# Mutating a nanobody against a GAF domain-containing protein

The starting design is a 125-residue nanobody, modelled against a GAF domain-containing protein from Rotaria, of which the sequence shown may be a single domain. All structures and binding effects here are computed estimates that await experimental testing.

Target: MELSNQSFIKTIFDSHDTTLEQILNRVVQRVGEILNVDRCFIGVRDPLKERCLVAFVWGRPNFKSNEFSQANWVEEESFVDDDPLYKVALACQSSIYIEDVETTSPEILNRDFESRFCGHRAFIHGHIVQDGVLWGTLEPCVFDHPRQWTEDEHIFIETLLPLLANYVKEYVTKLQIGES

Starting nanobody: QVQLQESGGGLVQAGGSLRLSCAASGHTSSIKTMGWFRQAPGKEREFVGAIRRKDGSTSYADSVKDRFTISRDNAKNTVYLEMNNLKPEDTAVYYCAAGRYGLIIGLSERAFDYWGQGTQVTVSS

Residues are numbered sequentially along each chain, not by an antibody scheme. The nanobody's CDR3 lies across the target's Val74, Phe79, Phe113 and Phe117 and reaches its Ser115 and Arg116. In CDR2, Arg52 rests on target Ser78 and Lys54 forms a salt bridge with target Glu77. CDR1 adds a salt bridge from Lys32 to target Asp82.

Each step mutates the parent, the best nanobody so far, and is compared with it. The parent changes only when a step improves on it.

## CDR3 and the neighbouring loops

Step 1 combines Ile105Ser, Leu107Met and Arg110Trp. Ile105 packs on target Val74 and Leu107 on target Phe117, while Arg110 hydrogen-bonds to target Ser115 and Arg116. The set is predicted to be strongly deleterious. No reliable binding pose emerges, perhaps because nonpolar packing and hydrogen bonding are disturbed together.

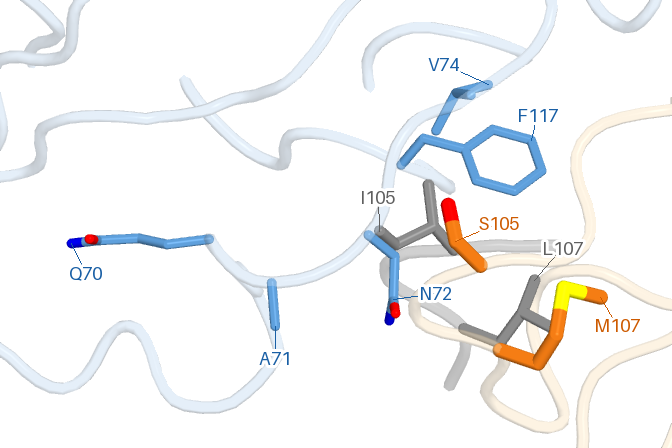
Ile105Ser and Leu107Met near target Val74 and Phe117, with old side chains gray, new ones orange and target residues blue. Dashes in these pictures mark polar contacts in a single prediction; the text goes by what most predictions agree on, which may be fewer bonds.

Step 2 makes Asp55Asn in CDR2 and Gly106Asn in CDR3, where neither original residue has a steady contact. The pair is predicted to be beneficial, and the variant becomes the parent. Asn55 hydrogen-bonds to target Glu75, Asn106 packs on target Phe68, and the nanobody's Arg52 gains salt bridges to Glu75 and Glu77. Removing a negative charge beside these glutamates plausibly helps, although the two mutations share the credit.

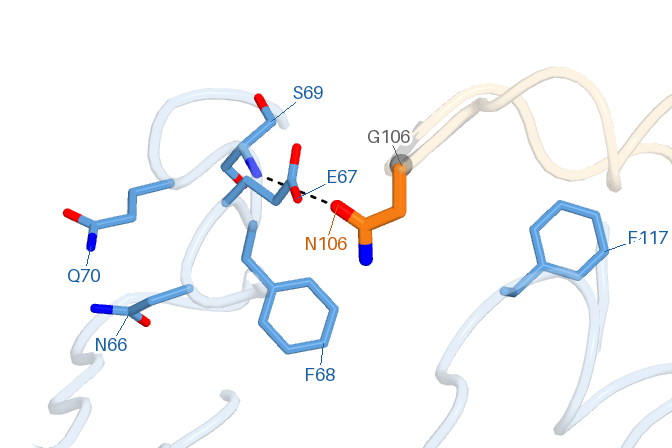
Gly106Asn beside target Glu67, Phe68 and Phe117.

## The surface around target Arg116 and Phe117

Step 3 brings together Ser57Phe, Tyr101Arg and Ala111Gln. Ser57 grazes target Glu75, and Ala111 packs on target Phe117. Tyr101 packs against the target's Asp82, Asp112, Phe113, Arg116 and Phe117, and hydrogen-bonds to Asp112. The predicted effect is strongly deleterious, with no dependable pose. An arginine at 101 would replace a well-packed ring with a positive charge next to Arg116, a likely contributor.

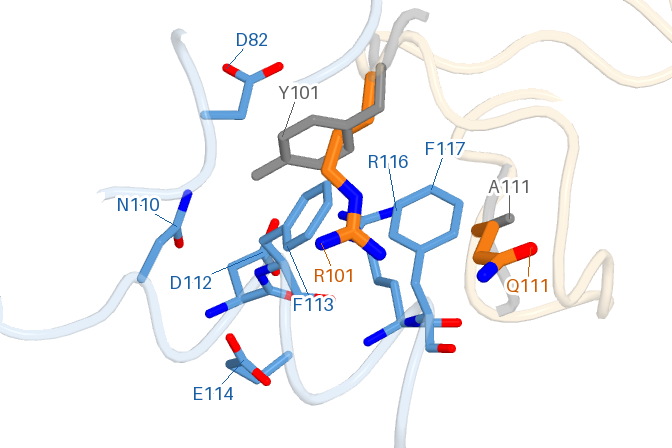
Tyr101Arg and Ala111Gln, overlaid on the parent's pose, near target Asp112, Arg116 and Phe117.

In step 4, Tyr101Gln replaces the same ring, and Arg110Trp replaces the residue bonded to the backbone of target Ser115. This is predicted to be strongly deleterious. The complex cannot be placed with confidence. Glutamine can hydrogen-bond, but probably cannot match tyrosine's broad face against the target's phenylalanines.

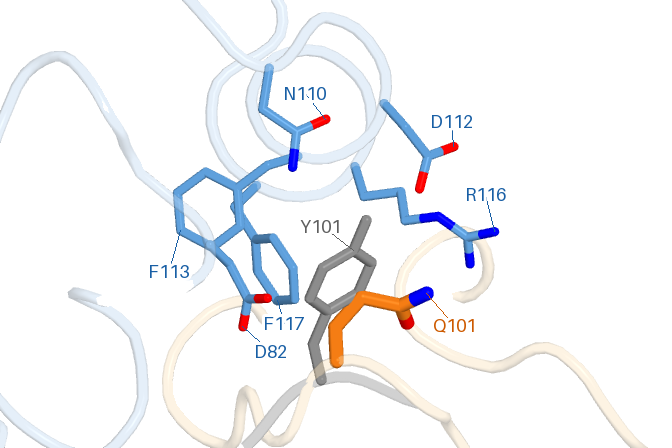
Tyr101Gln, superimposed on the parent's pose, among target Asp112, Phe113 and Phe117.

Step 5 tests Lys54Arg, Gly102Ala and Arg110Phe. Lys54 pairs with target Glu77, Gly102 brushes target Ser78, and Arg110 bonds to target Ser115 and Arg116. Together they are predicted to be deleterious. Arg54 keeps the salt bridge, Ala102 packs on Ser78, and Ile105 gains contact with target Asn72. However, Phe110 retains only its backbone bond to Arg116, Asn55 loses target Glu75, and Leu103 loses target Phe79. These losses apparently outweigh the added packing.

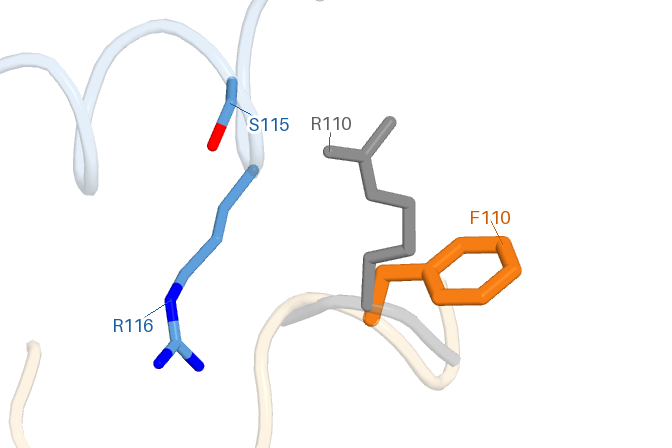
Arg110Phe next to target Ser115 and Arg116.

Step 6 introduces Arg100Leu, Tyr101Thr and Ile105Thr. Arg100 sits near the like-charged target Arg116, Tyr101 spans its broad patch, and Ile105 contacts target Val74. The prediction is strongly deleterious, and no pose is well supported. Any relief of charge repulsion is probably overwhelmed by shrinking two packing residues to threonine.

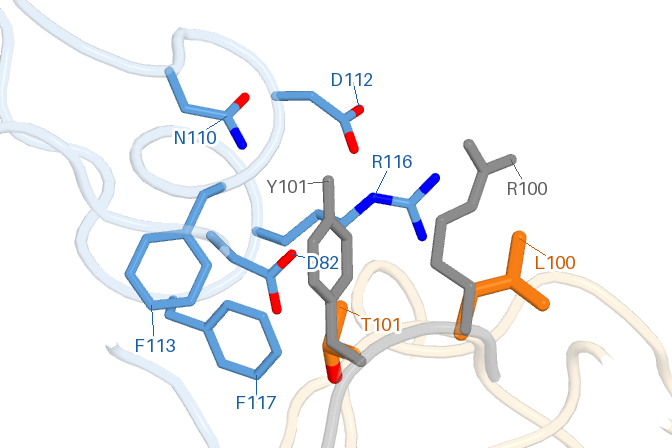
Tyr101Thr and Arg100Leu, laid onto the parent's pose, near target Asp112, Phe113 and Arg116.

Step 7 makes Lys32Gln, Leu103Tyr and Leu107Ile. In this parent, Lys32 only skims target Asp82. Leu103 nestles among the target's Val74, Phe79, Phe113 and Phe117, and Leu107 also meets Phe117. The combination is predicted to be deleterious. Tyr103 keeps the same partners, whereas Gln32 and Ile107 make no steady contact. The cost could lie in those lost contacts or in fitting a larger, more polar residue at 103.

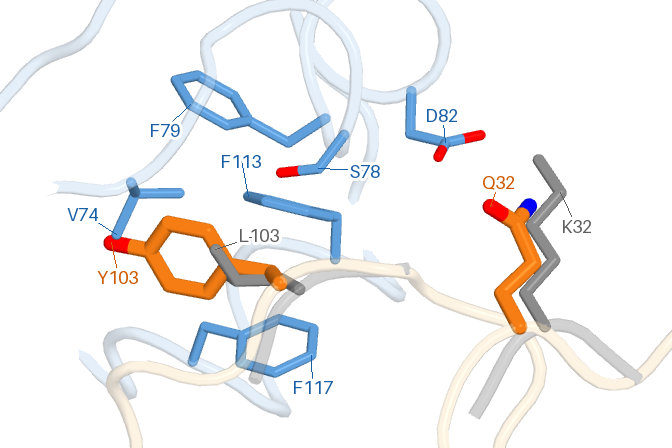
Leu103Tyr and Lys32Gln with target Val74, Phe79, Asp82 and Phe113.

Step 8 pairs Arg110Trp with Phe112Met, replacing the hydrogen-bonded arginine and a ring that lightly touches target Arg116. A deleterious effect is predicted. Both new residues merely graze Arg116, and Leu103 loses target Phe113, though Ala111 gains a backbone bond to Arg116. Tryptophan seems a poor substitute for arginine's flexible hydrogen-bond donor. Because a pose survives here, the collapse in step 4 probably owes much to Tyr101Gln.

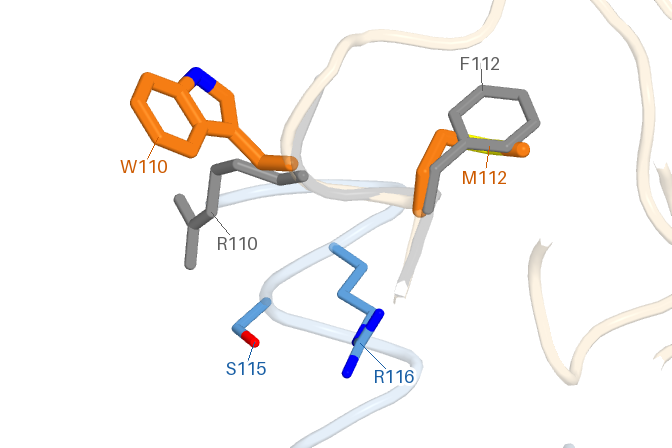
Arg110Trp and Phe112Met beside target Ser115 and Arg116.

Step 9 makes Arg110Lys and Ala111Thr, at the residues that bond to target Ser115 and Arg116 and pack on target Phe117, respectively. The pair is predicted to be beneficial and is carried forward. Lys110 preserves both hydrogen bonds and also packs on Arg116, while Thr111 contacts Arg116 as well as Phe117. Leu107 loses its packing on Phe117. The gain may come from filling more space while keeping a flexible donor.

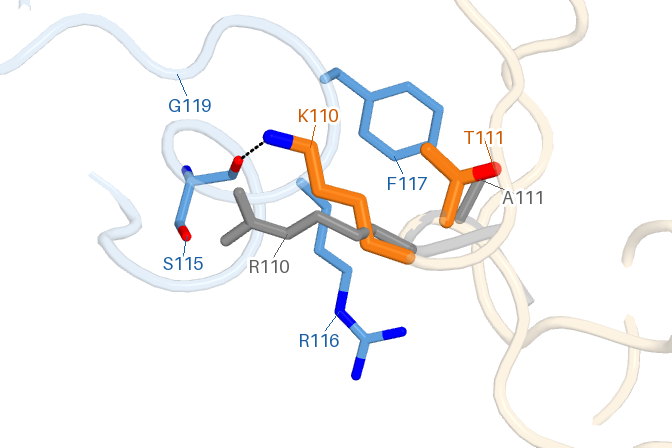
Arg110Lys and Ala111Thr against target Ser115, Arg116 and Phe117.

## The nonpolar patch around target Val74

Step 10 combines Lys32Arg, Arg100Thr and Ile105Phe. Here Lys32 forms a salt bridge with target Asp82, Arg100 lies close to target Arg116, and Ile105 packs only on target Val74. These mutations are predicted to be beneficial, and all three enter the parent. Phe105 extends its packing to target Val54 and Phe68. Arg32 and Thr100 have no steady contacts, and Lys110 loses its backbone bond to Arg116. Wider nonpolar coverage and reduced charge repulsion are both plausible causes.

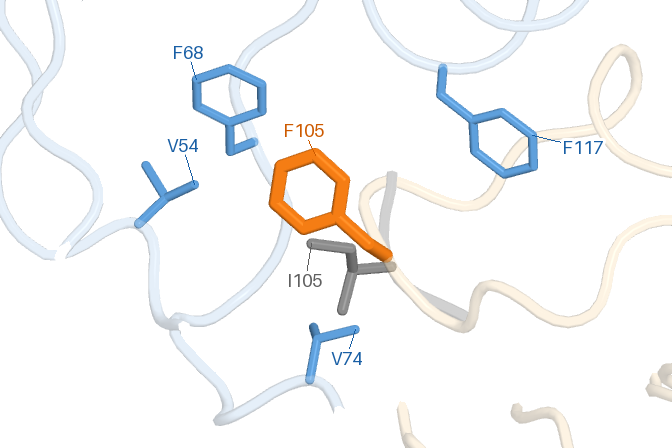
Ile105Phe with target Val54, Phe68 and Val74.

Step 11 tries Tyr101Arg, Phe105Asp and Leu107Phe. The first two positions hold closely packed rings, while Leu107 now just brushes target Ser69 and Phe117. The set is predicted to be strongly deleterious. It yields no credible pose, probably because charges replace both rings against largely nonpolar neighbours.

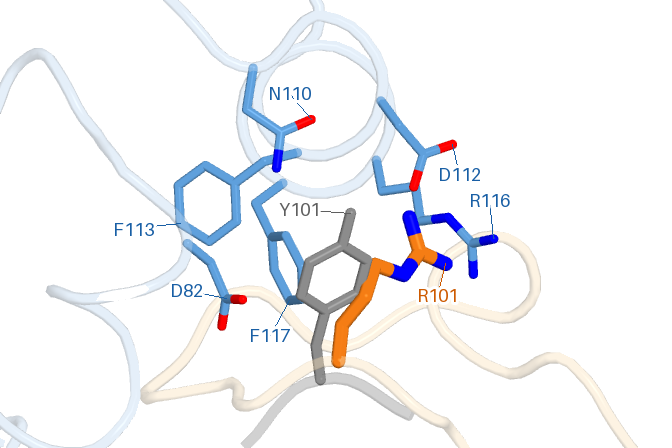
Tyr101Arg, overlaid on the parent's pose, near target Asp82, Asp112 and Arg116.

In step 12, Tyr101Asp replaces the ring bonded to target Asp112, and Leu107Ile alters a marginal contact with target Ser69 and Phe117. The change is predicted to be strongly deleterious, leaving the pose unresolved. Ile107 allowed a pose in step 7, so suspicion falls on Asp101, which would give up ring packing and bring negative charge toward target Asp82 and Asp112.

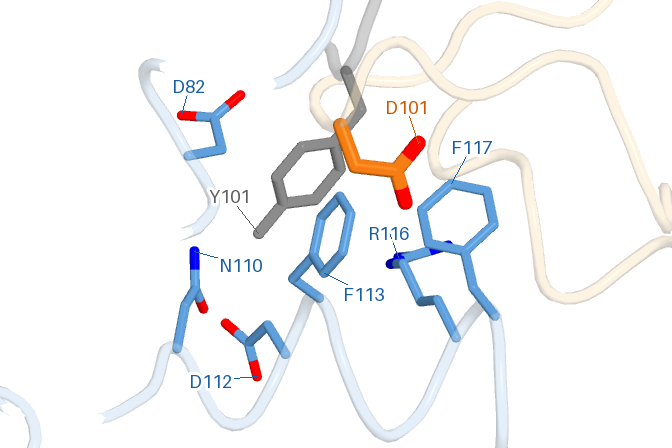
Tyr101Asp among target Asp82, Asp112, Phe113 and Arg116.

Step 13 consists of Leu103Thr, Phe105Tyr and Phe112Asn. Leu103 and Phe105 cover the nonpolar surface around target Val74, and Phe112 grazes target Arg116. The predicted outcome is strongly deleterious, without a trustworthy pose. Each replacement is more polar, and hydroxyl groups at 103 and 105 may be costly to bury.

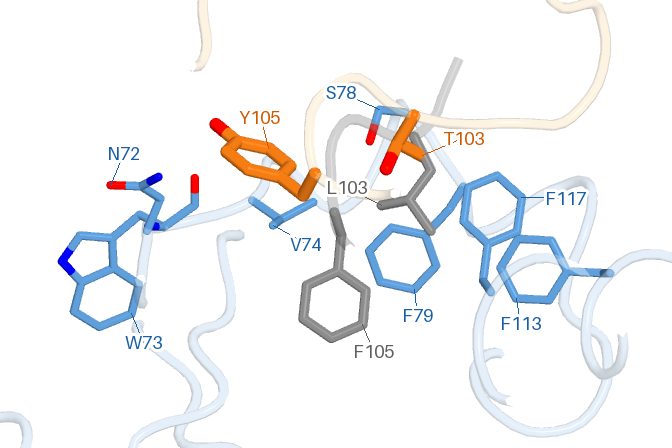
Phe105Tyr and Leu103Thr, superimposed on the parent's pose, near target Val74, Phe79 and Phe117.

Step 14 joins Tyr101Phe, which removes the hydroxyl from the residue bonded to target Asp112, with Leu103Glu amid target Val74, Phe79, Phe113 and Phe117. This is predicted to be strongly deleterious. Phe101 keeps most of its packing but loses Asp112. Glu103 retains only Phe117, and Phe105 loses target Val54. A charge in the nonpolar patch is the likelier problem, though the missing hydrogen bond may contribute.

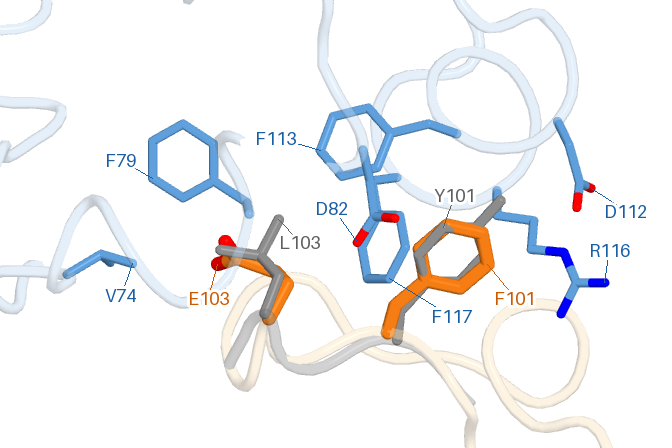
Tyr101Phe and Leu103Glu with target Phe79, Asp112, Phe113 and Phe117.

## Contacts from target Phe68 to Phe117

Step 15 makes Phe105Trp, Leu107Arg and Thr111Ile. Phe105 covers target Val54, Phe68 and Val74, Leu107 is peripheral, and Thr111 packs on target Arg116 and Phe117. A strongly deleterious effect is predicted. Trp105 keeps Val74 and gains a backbone bond to target Ser69, but loses its other partners. Arg107 skims target Glu67, and Ile111 keeps only Phe117. Asn106 shifts from Phe68 to Phe117, and Lys110 trades its bond to target Ser115 for one to Arg116. The bulkier residues may displace the loop.

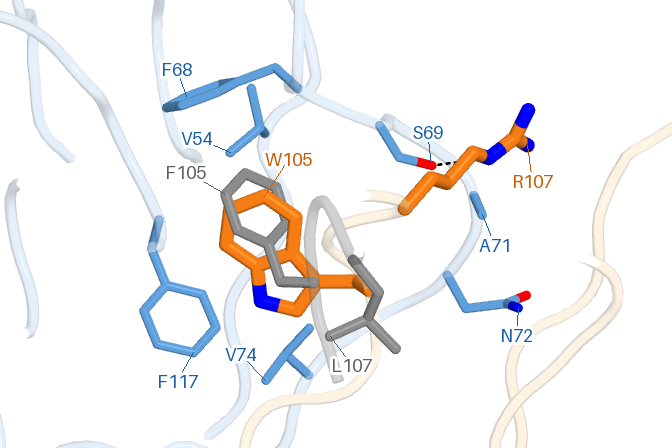
Phe105Trp and Leu107Arg near target Val54, Phe68, Ser69 and Val74.

Step 16 tests Asn55Ser and Asn106Gly. Asn55 hydrogen-bonds to target Glu75, while Asn106 packs on target Phe68 and bonds to the backbone of target Phe117. The pair is predicted to be deleterious. Both replacements make only glancing contacts, suggesting that they are too small to stand in for asparagine.

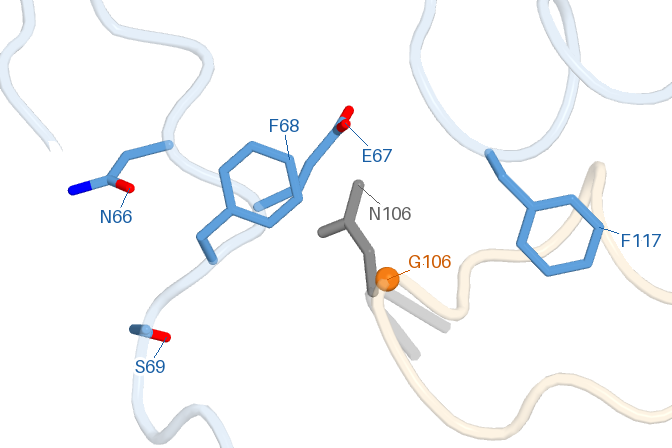
Asn106Gly beside target Glu67, Phe68 and Phe117.

Step 17 applies Phe105Val, Asn106Gly and Thr111Ser, at two residues touching target Phe68 and one packed on target Arg116 and Phe117. The result is predicted to be deleterious. Val105 reaches only target Val74, and Gly106 makes faint contacts. Ser111 keeps Phe117 and bonds to the backbone of Arg116, while Leu107 regains Phe117 and Lys110 its bond to Arg116. These gains seem not to offset the lost coverage of target Val54 and Phe68.

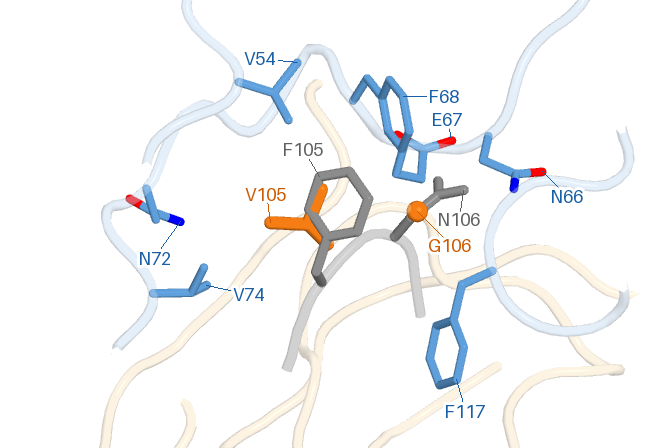
Phe105Val and Asn106Gly with target Val54, Phe68 and Val74.

Step 18 combines Tyr101Asn and Phe105Ile, replacing the rings that contact target Phe113 and Phe68, respectively. This is predicted to be strongly deleterious, and no convincing pose forms. Earlier parents tolerated Ile105, so the loss of the ring at 101 is probably the larger factor.

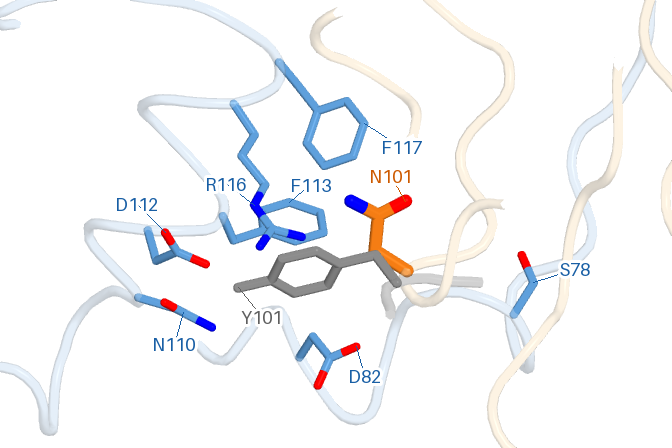
Tyr101Asn near target Asp82, Asp112, Phe113 and Phe117.

## What the target favors

The best design comes from step 10 and carries Lys32Arg, Asp55Asn, Arg100Thr, Ile105Phe, Gly106Asn, Arg110Lys and Ala111Thr. Its interface is modelled with confidence, and it is predicted to be a large improvement on the start.

Final nanobody: QVQLQESGGGLVQAGGSLRLSCAASGHTSSIRTMGWFRQAPGKEREFVGAIRRKNGSTSYADSVKDRFTISRDNAKNTVYLEMNNLKPEDTAVYYCAAGTYGLIFNLSEKTFDYWGQGTQVTVSS

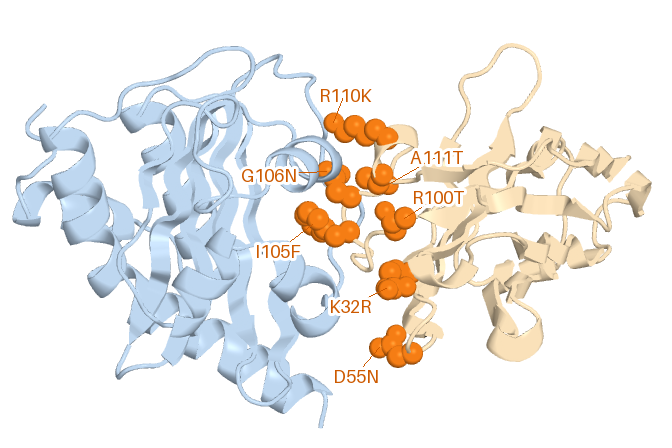
The whole final complex, with the target pale blue, the nanobody pale orange and side chains that differ from the start as orange spheres.

Because mutations came in groups, individual preferences are inferred. The predictions favor a nonpolar CDR3 core: tyrosine at 101, packed on target Phe113 and Phe117 and bonded to target Asp112; leucine at 103 against target Val74 and Phe79; and phenylalanine at 105, reaching target Val54 and Phe68.

Around that core, they favor asparagine at 106, a flexible donor such as lysine at 110 for the backbone of target Ser115, and threonine at 111. Near target Arg116, the favored arrangement is a neutral residue at 100 and a salt bridge from the nanobody's Asp113. The target's Glu75 and Glu77 suit positive residues at 52 and 54 and a neutral amide at 55.

The predictions argue against losing the ring at 101, placing charged or small polar residues at 103 or 105, oversizing 105, reducing 106 to glycine, or putting an aromatic side chain at 110.